Q: The target is homeodomain-only protein: MSAEPASGPTEDQVEILEYNFSKTNPHPDPTALCLIAAEAGLSEEETRKWFKQRLAQWRRSEGLPSECRSVTD

The starting nanobody, numbered sequentially, is: QVQLVESGGRLVQTGGSLRLSCAASGDTSSINAVGWFRQAPGKEREFVAAINWNGGSTYYADSVAGRFTISRDNAKNTVALQMNSLKPEDTAIYYCAALAETPSGRLKVYWGQGTQVTVSS

The predicted pose of the binder on its target:
Amino acid sequence: MSAEPASGPTEDQVEILEYNFSKTNPHPDPTALCLIAAEAGLSEEETRKWFKQRLAQWRRSEGLPSECRSVTD
Amino acid sequence: QVQLVESGGRLVQTGGSLRLSCAASGDTSSINAVGWFRQAPGKEREFVAAINWNGGSTYYADSVAGRFTISRDNAKNTVALQMNSLKPEDTAIYYCAALAETPSGRLKVYWGQGTQVTVSS
């Protein structure tokens, strides 16, 4: 068995991302993602990826489809 | 409830420099981050640069990295974009945007009216 830490945001960055997710879910627009990236110290791509995965997790916990048309539109 | 006013846009020659300013008013304590976006004629609005309101972290689009610098005035509610080595492709309306918390506890992006930057060859 191998357990390697996933490449991705640090614990401090995740705290910032979780705050923003809680305040924008389900509809962070692309402009918000660029600004959230600056807040967290991440690239826009890393931030968008995290939000996509996080939204899917949230939908599963709510009993919703894991995939939905754009949350950023 | 945040209001943003851009200023400083004008005509400059290729290779020149220009400094834009974005003045924030209203509930500025609710601002988390501020950024600049731009829109050239016939193109979609694109990200330019952003700064964390409190911590000073910055992020830049690849097209402007090394040429533009975003900063915040410590004594004022203003954010500046210093643009050096300007090129004709930097010609656009530049918009200031702020990510801020609304009274309902949600986050929203607030926009300014834009300021025109024209870079002549």

A: All structures and binding effects here are computed from modelled interfaces, not measured.

Q: The binder's Ser57, in CDR2, grazes the target's Ala38. What does isoleucine in its place do to predicted binding?

A: Nothing notable, so the template, the best design so far, stands. Isoleucine only brushes target Ala38 and Gly41, probably burying little surface.

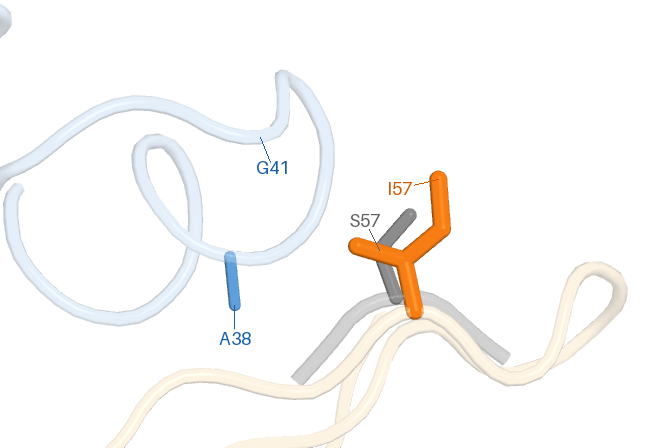
Isoleucine (orange) in place of Ser57 (gray), with target Ala38 and Gly41 (blue). Throughout, dashed lines are the polar contacts of just the one model drawn; the text goes by what most predictions agree on, which may be fewer bonds.

Q: Gly35 in CDR1 barely reaches target Leu35, while Asn52 in CDR2 lies against target Glu39 and hydrogen-bonds to its backbone. True or false: with arginine and threonine in their respective places, predicted binding weakens.

A: True. The mutant has no reliable pose, and neither substitution can be singled out.

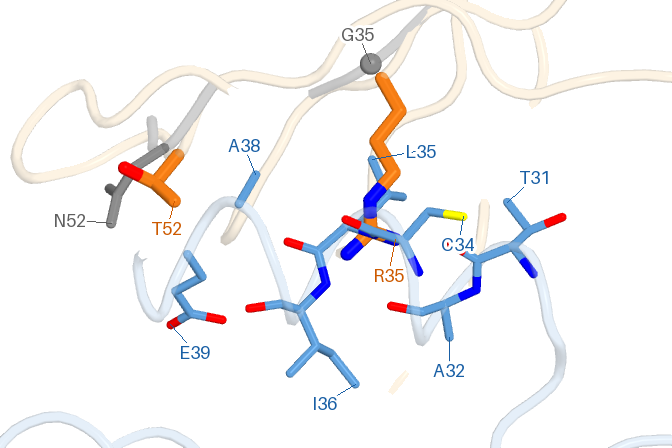
Arginine 35 and threonine 52, overlaid on the template's pose, near target Leu35 and Glu39.

Q: Gly105 in CDR3 makes a backbone hydrogen bond to target Lys23. With tyrosine there, would you expect a stronger or weaker binder?

A: Neither; it is predicted to be comparable. The pose is uncertain, so that bond's fate is unknown.

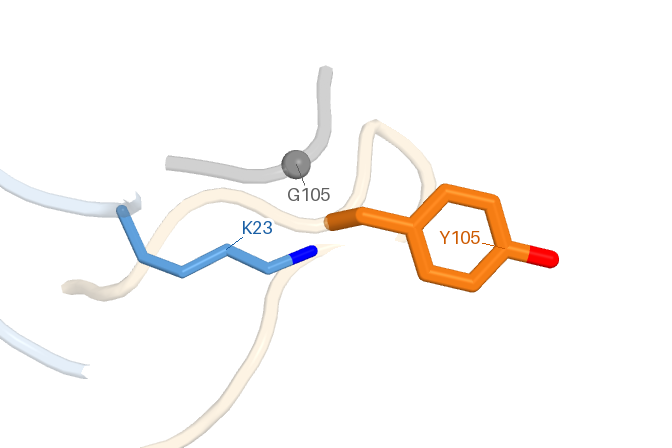
Tyrosine in place of Gly105, with target Lys23.

Q: Lys108 in CDR3 has no consistent target contact. What does aspartate in its place do to predicted binding?

A: Strengthens it, and this becomes the template. Aspartate makes no consistent contact either, so contacts don't explain the gain.

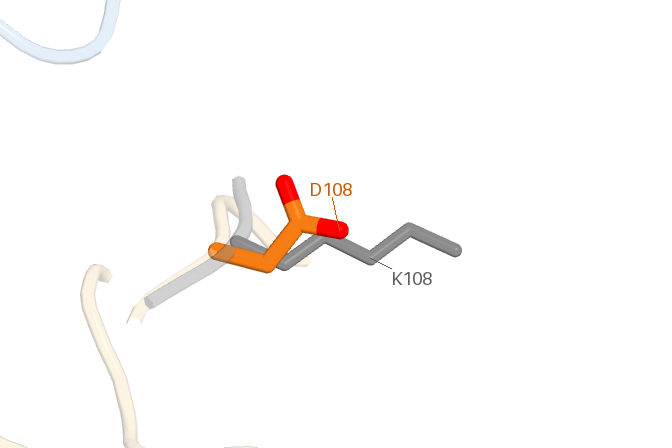
Aspartate in place of Lys108, with no target residue nearby.

Q: Ser104 in CDR3 also lacks a steady contact. True or false: tyrosine there lowers predicted affinity.

A: False; it is roughly equal, and serine stays. The ring finds no lasting partner on the target.

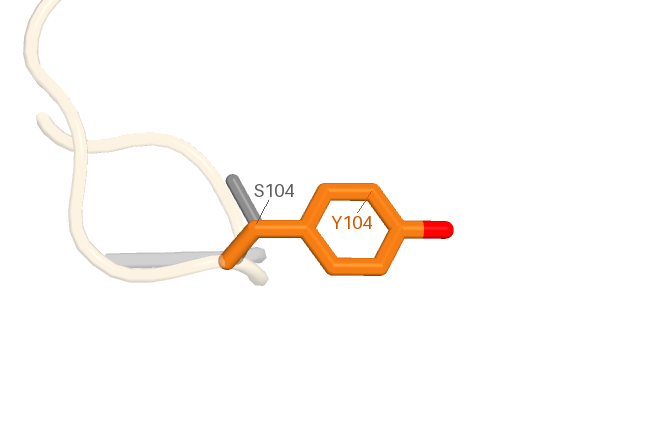
Tyrosine in place of Ser104, with no target residue nearby.

Q: Gly35 just touches target Leu35. With arginine in its place, alone this time, would you expect stronger or weaker binding?

A: Much weaker, in the prediction, with no dependable pose. A long, charged side chain probably cannot fit against this largely nonpolar helix face.

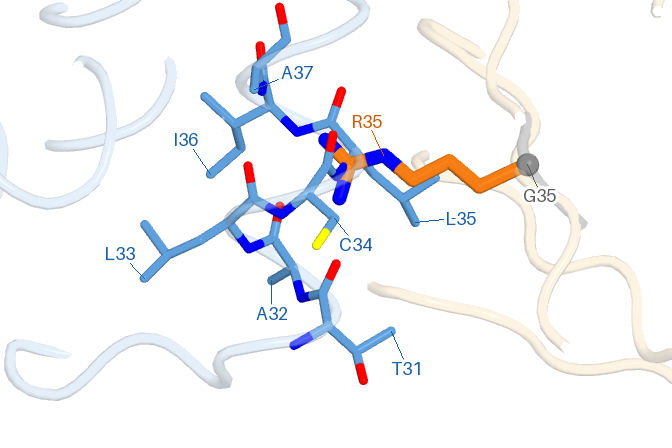
Arginine in place of Gly35, overlaid on the template's pose, beside target Thr31 through Ala37.

Q: Leu99 in CDR3 rests on target Leu35 and Ile36. What does tyrosine in its place do to the complex's predicted strength?

A: Weakens it. No pose is convincing, but the rigid, hydroxyl-tipped ring may fit this hydrophobic patch poorly.

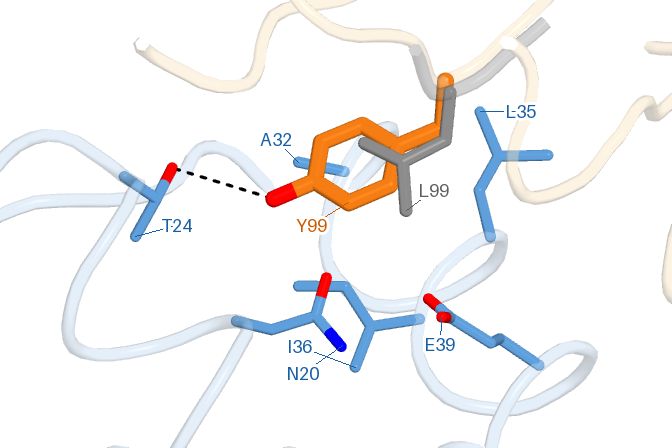
Tyrosine in place of Leu99, near target Leu35 and Ile36.

Q: In the current template, Tyr59 of CDR2 skims target Ala38 and Leu42. True or false: serine in its place is predicted to bind less tightly.

A: False; predicted binding tightens, giving a new template. Serine only grazes Ala38, and the binder's Leu107 loses its packing on target Thr24, but its Ser57 gains a hydrogen bond to Ala38's backbone. Removing the ring may let CDR2 settle closer.

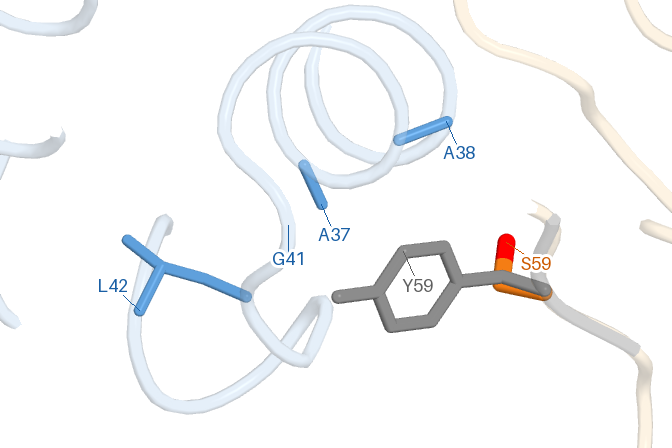
Serine in place of Tyr59, near target Ala38 and Leu42.

Q: Leu99 covers target Leu35 and Ile36, and CDR3's Glu101 hydrogen-bonds to target Tyr19. With methionine in place of Leu99 and isoleucine in place of Glu101, would you expect stronger or weaker binding?

A: Far weaker, by prediction, with no trustworthy pose. Isoleucine's side chain cannot hydrogen-bond and methionine is shaped differently from leucine; either could matter.

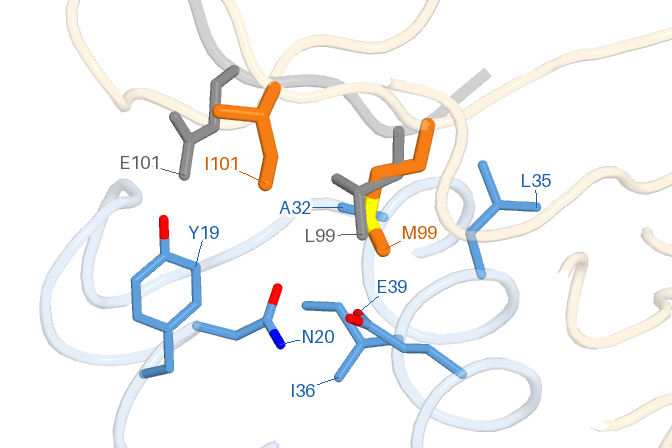
Methionine 99 and isoleucine 101, near target Tyr19, Leu35 and Ile36.

Q: Ser59 brushes target Ala38, while CDR3's Arg106 lies on target Thr24 and hydrogen-bonds to its backbone. What do tyrosine in place of Ser59 and glutamate in place of Arg106 do to predicted binding?

A: Weaken it. Tyrosine packs against target Ala38 and Gly41, but the binder's Ser57 loses its hydrogen bond, and glutamate barely reaches target Lys23. Tyrosine already fared worse than serine here, so glutamate's share is unclear.

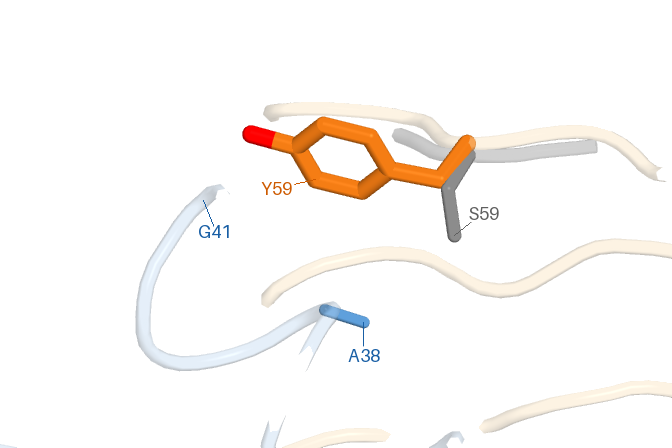
Tyrosine in place of Ser59, with target Ala38 and Gly41.

Q: Ala33 in CDR1 sits against target Leu35. True or false: leucine in its place lowers predicted affinity.

A: True. Leucine lies on target Glu39 instead, and the binder's Asn32 and Asn52 lose their contacts with that glutamate, although its Ser59 now packs on target Ala38. The extra bulk seems to displace useful neighbours.

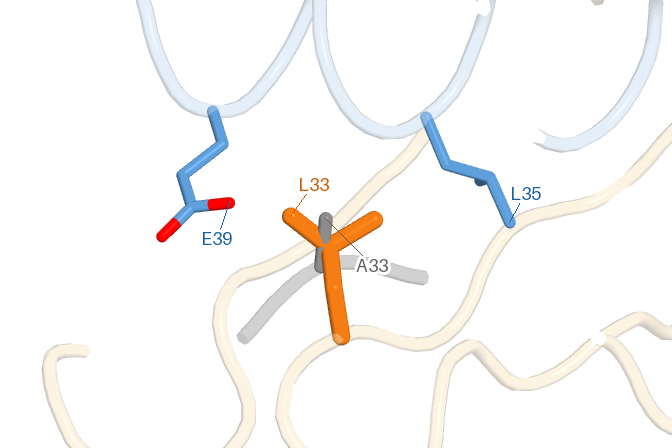
Leucine in place of Ala33, with target Leu35 and Glu39.

Q: Asn32 in CDR1 leans on target Glu39. With histidine there, would you expect a stronger or weaker binder?

A: Stronger, as modelled, and it becomes the template. Histidine keeps that contact, adds a hydrogen bond to Glu39 and reaches target Tyr19. Its ring probably helps by offering both a donor and a flat packing surface.

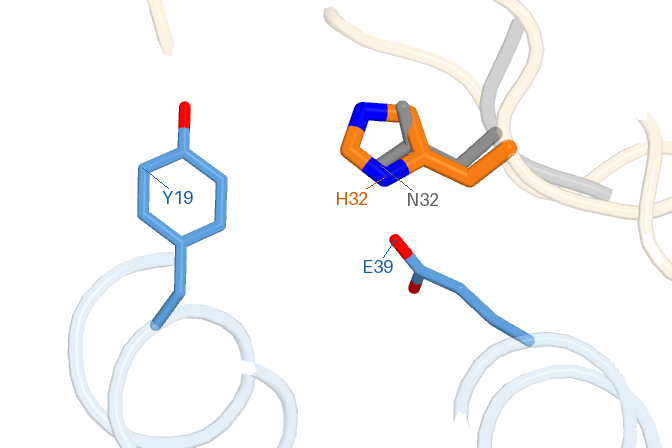
Histidine in place of Asn32, with target Tyr19 and Glu39.

Q: Leu99 spans target Leu35 and Ile36. What does valine in its place do to predicted binding?

A: Weakens it greatly. Valine keeps Leu35 but loses Ile36, and the binder's Glu101 packs on target Tyr19 while its Leu107 stops doing so. Valine is apparently too short; given tyrosine's result, this spot seems to need leucine's particular size and shape.

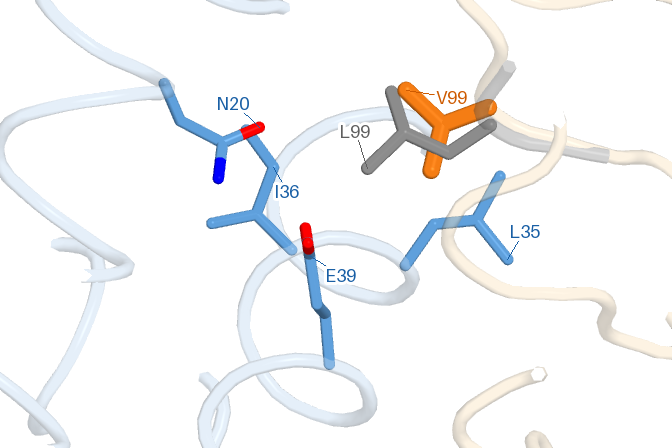
Valine in place of Leu99, near target Leu35 and Ile36.

Q: Leu107 in CDR3 nestles against target Tyr19, Asn20, Lys23 and Thr24, with a backbone-to-backbone hydrogen bond to Lys23. True or false: threonine there is predicted to bind less tightly.

A: True. The backbone bond survives, but only Lys23 remains in contact. The smaller, more polar side chain likely leaves this surface underfilled.

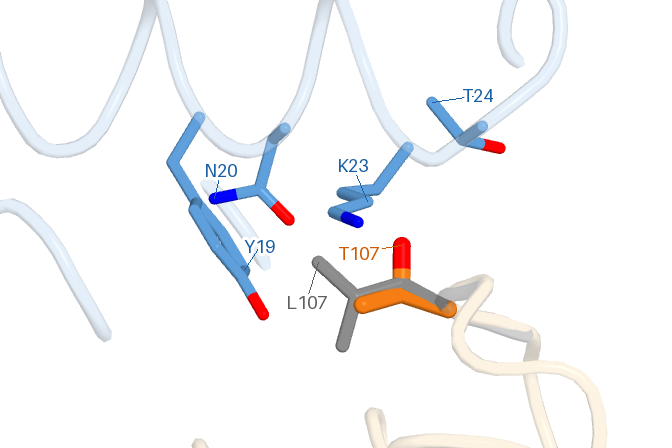
Threonine in place of Leu107, with target Tyr19, Asn20, Lys23 and Thr24.

Q: Ile51 in CDR2 scarcely touches target Ala38. With tryptophan there, would you expect stronger or weaker binding?

A: Neither; the prediction is comparable, and isoleucine stays. Tryptophan makes no steady contact, and the binder's Ser57 loses its bond to Ala38, so that bond may not be decisive.

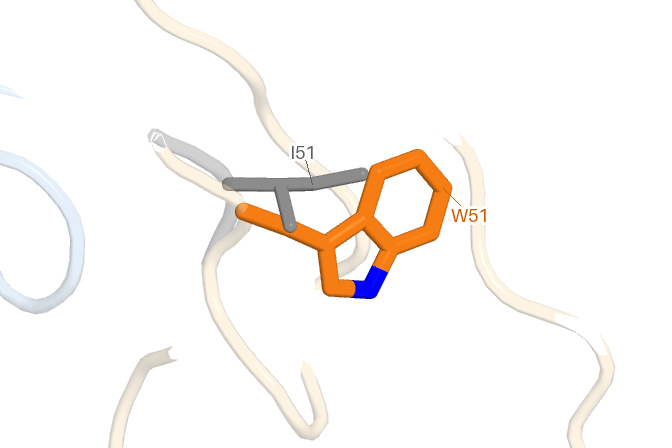
Tryptophan in place of Ile51, with no target residue nearby.

Q: Ser57 hydrogen-bonds to target Ala38's backbone, and Ser104 has no regular contact. What does tyrosine in place of each do to predicted binding?

A: Strengthens it, and both are kept. Tyr57 lies on target Ala38 and Gly41 and hydrogen-bonds to target Leu42's backbone, though the binder's Asn52 loses its bond to target Glu39. Tyr104 still finds no partner and changed little alone, so Tyr57 is the likelier contributor, but it has no single mutant to confirm this.

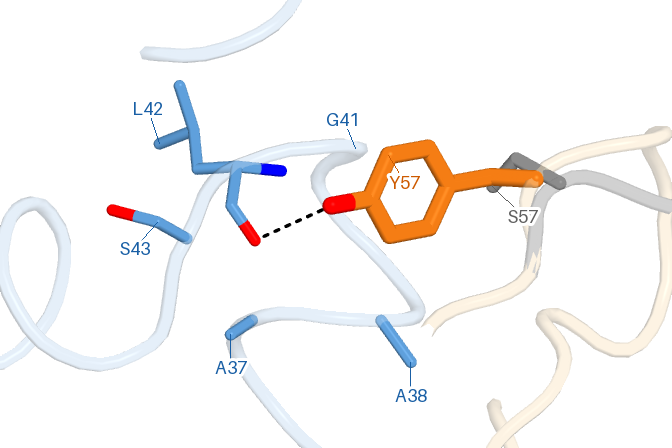
Tyrosine in place of Ser57, near target Ala38, Gly41 and Leu42.

Q: Which design is best overall?

A: That one, carrying His32, Tyr57, Ser59, Tyr104 and Asp108. It is predicted to bind far better than the start, with a confidently modelled interface.

Its sequence is: QVQLVESGGRLVQTGGSLRLSCAASGDTSSIHAVGWFRQAPGKEREFVAAINWNGGYTSYADSVAGRFTISRDNAKNTVALQMNSLKPEDTAIYYCAALAETPYGRLDVYWGQGTQVTVSS

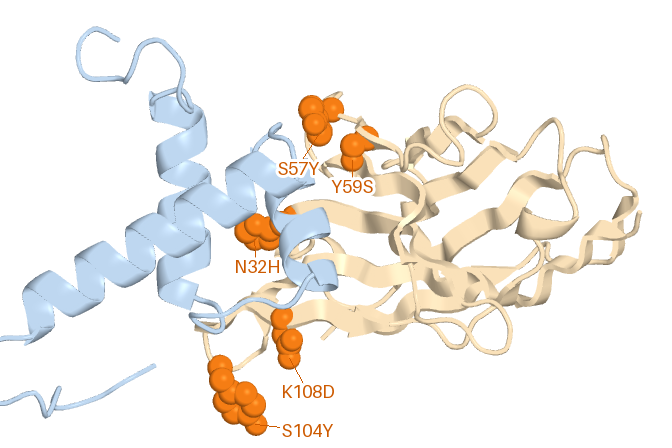
The final complex, with the target pale blue, the binder pale orange and the substituted side chains as orange spheres.

Q: What does this target want from a binder?

A: The predictions favor close nonpolar packing on the target helix from Thr31 to Glu39. The binder's Leu99 covers target Leu35 and Ile36, flanked by its Val109 and the framework's Phe37, Phe47 and Trp111, none of those four being varied. Binder Leu107 fills the surface around target Tyr19 and Lys23.

Around this core, the models favor hydrogen-bonding partners: binder His32 for target Glu39, Glu101 for target Tyr19, Arg106 for the backbone of target Lys23 and Thr24, and probably Tyr57 for the backbone of target Leu42. They also prefer serine at binder position 59 and, for unexplained reasons, aspartate at 108.

On the binder, they disfavor bulk at Ala33 and Gly35, a shorter or aromatic side chain at Leu99, and a small polar one at Leu107.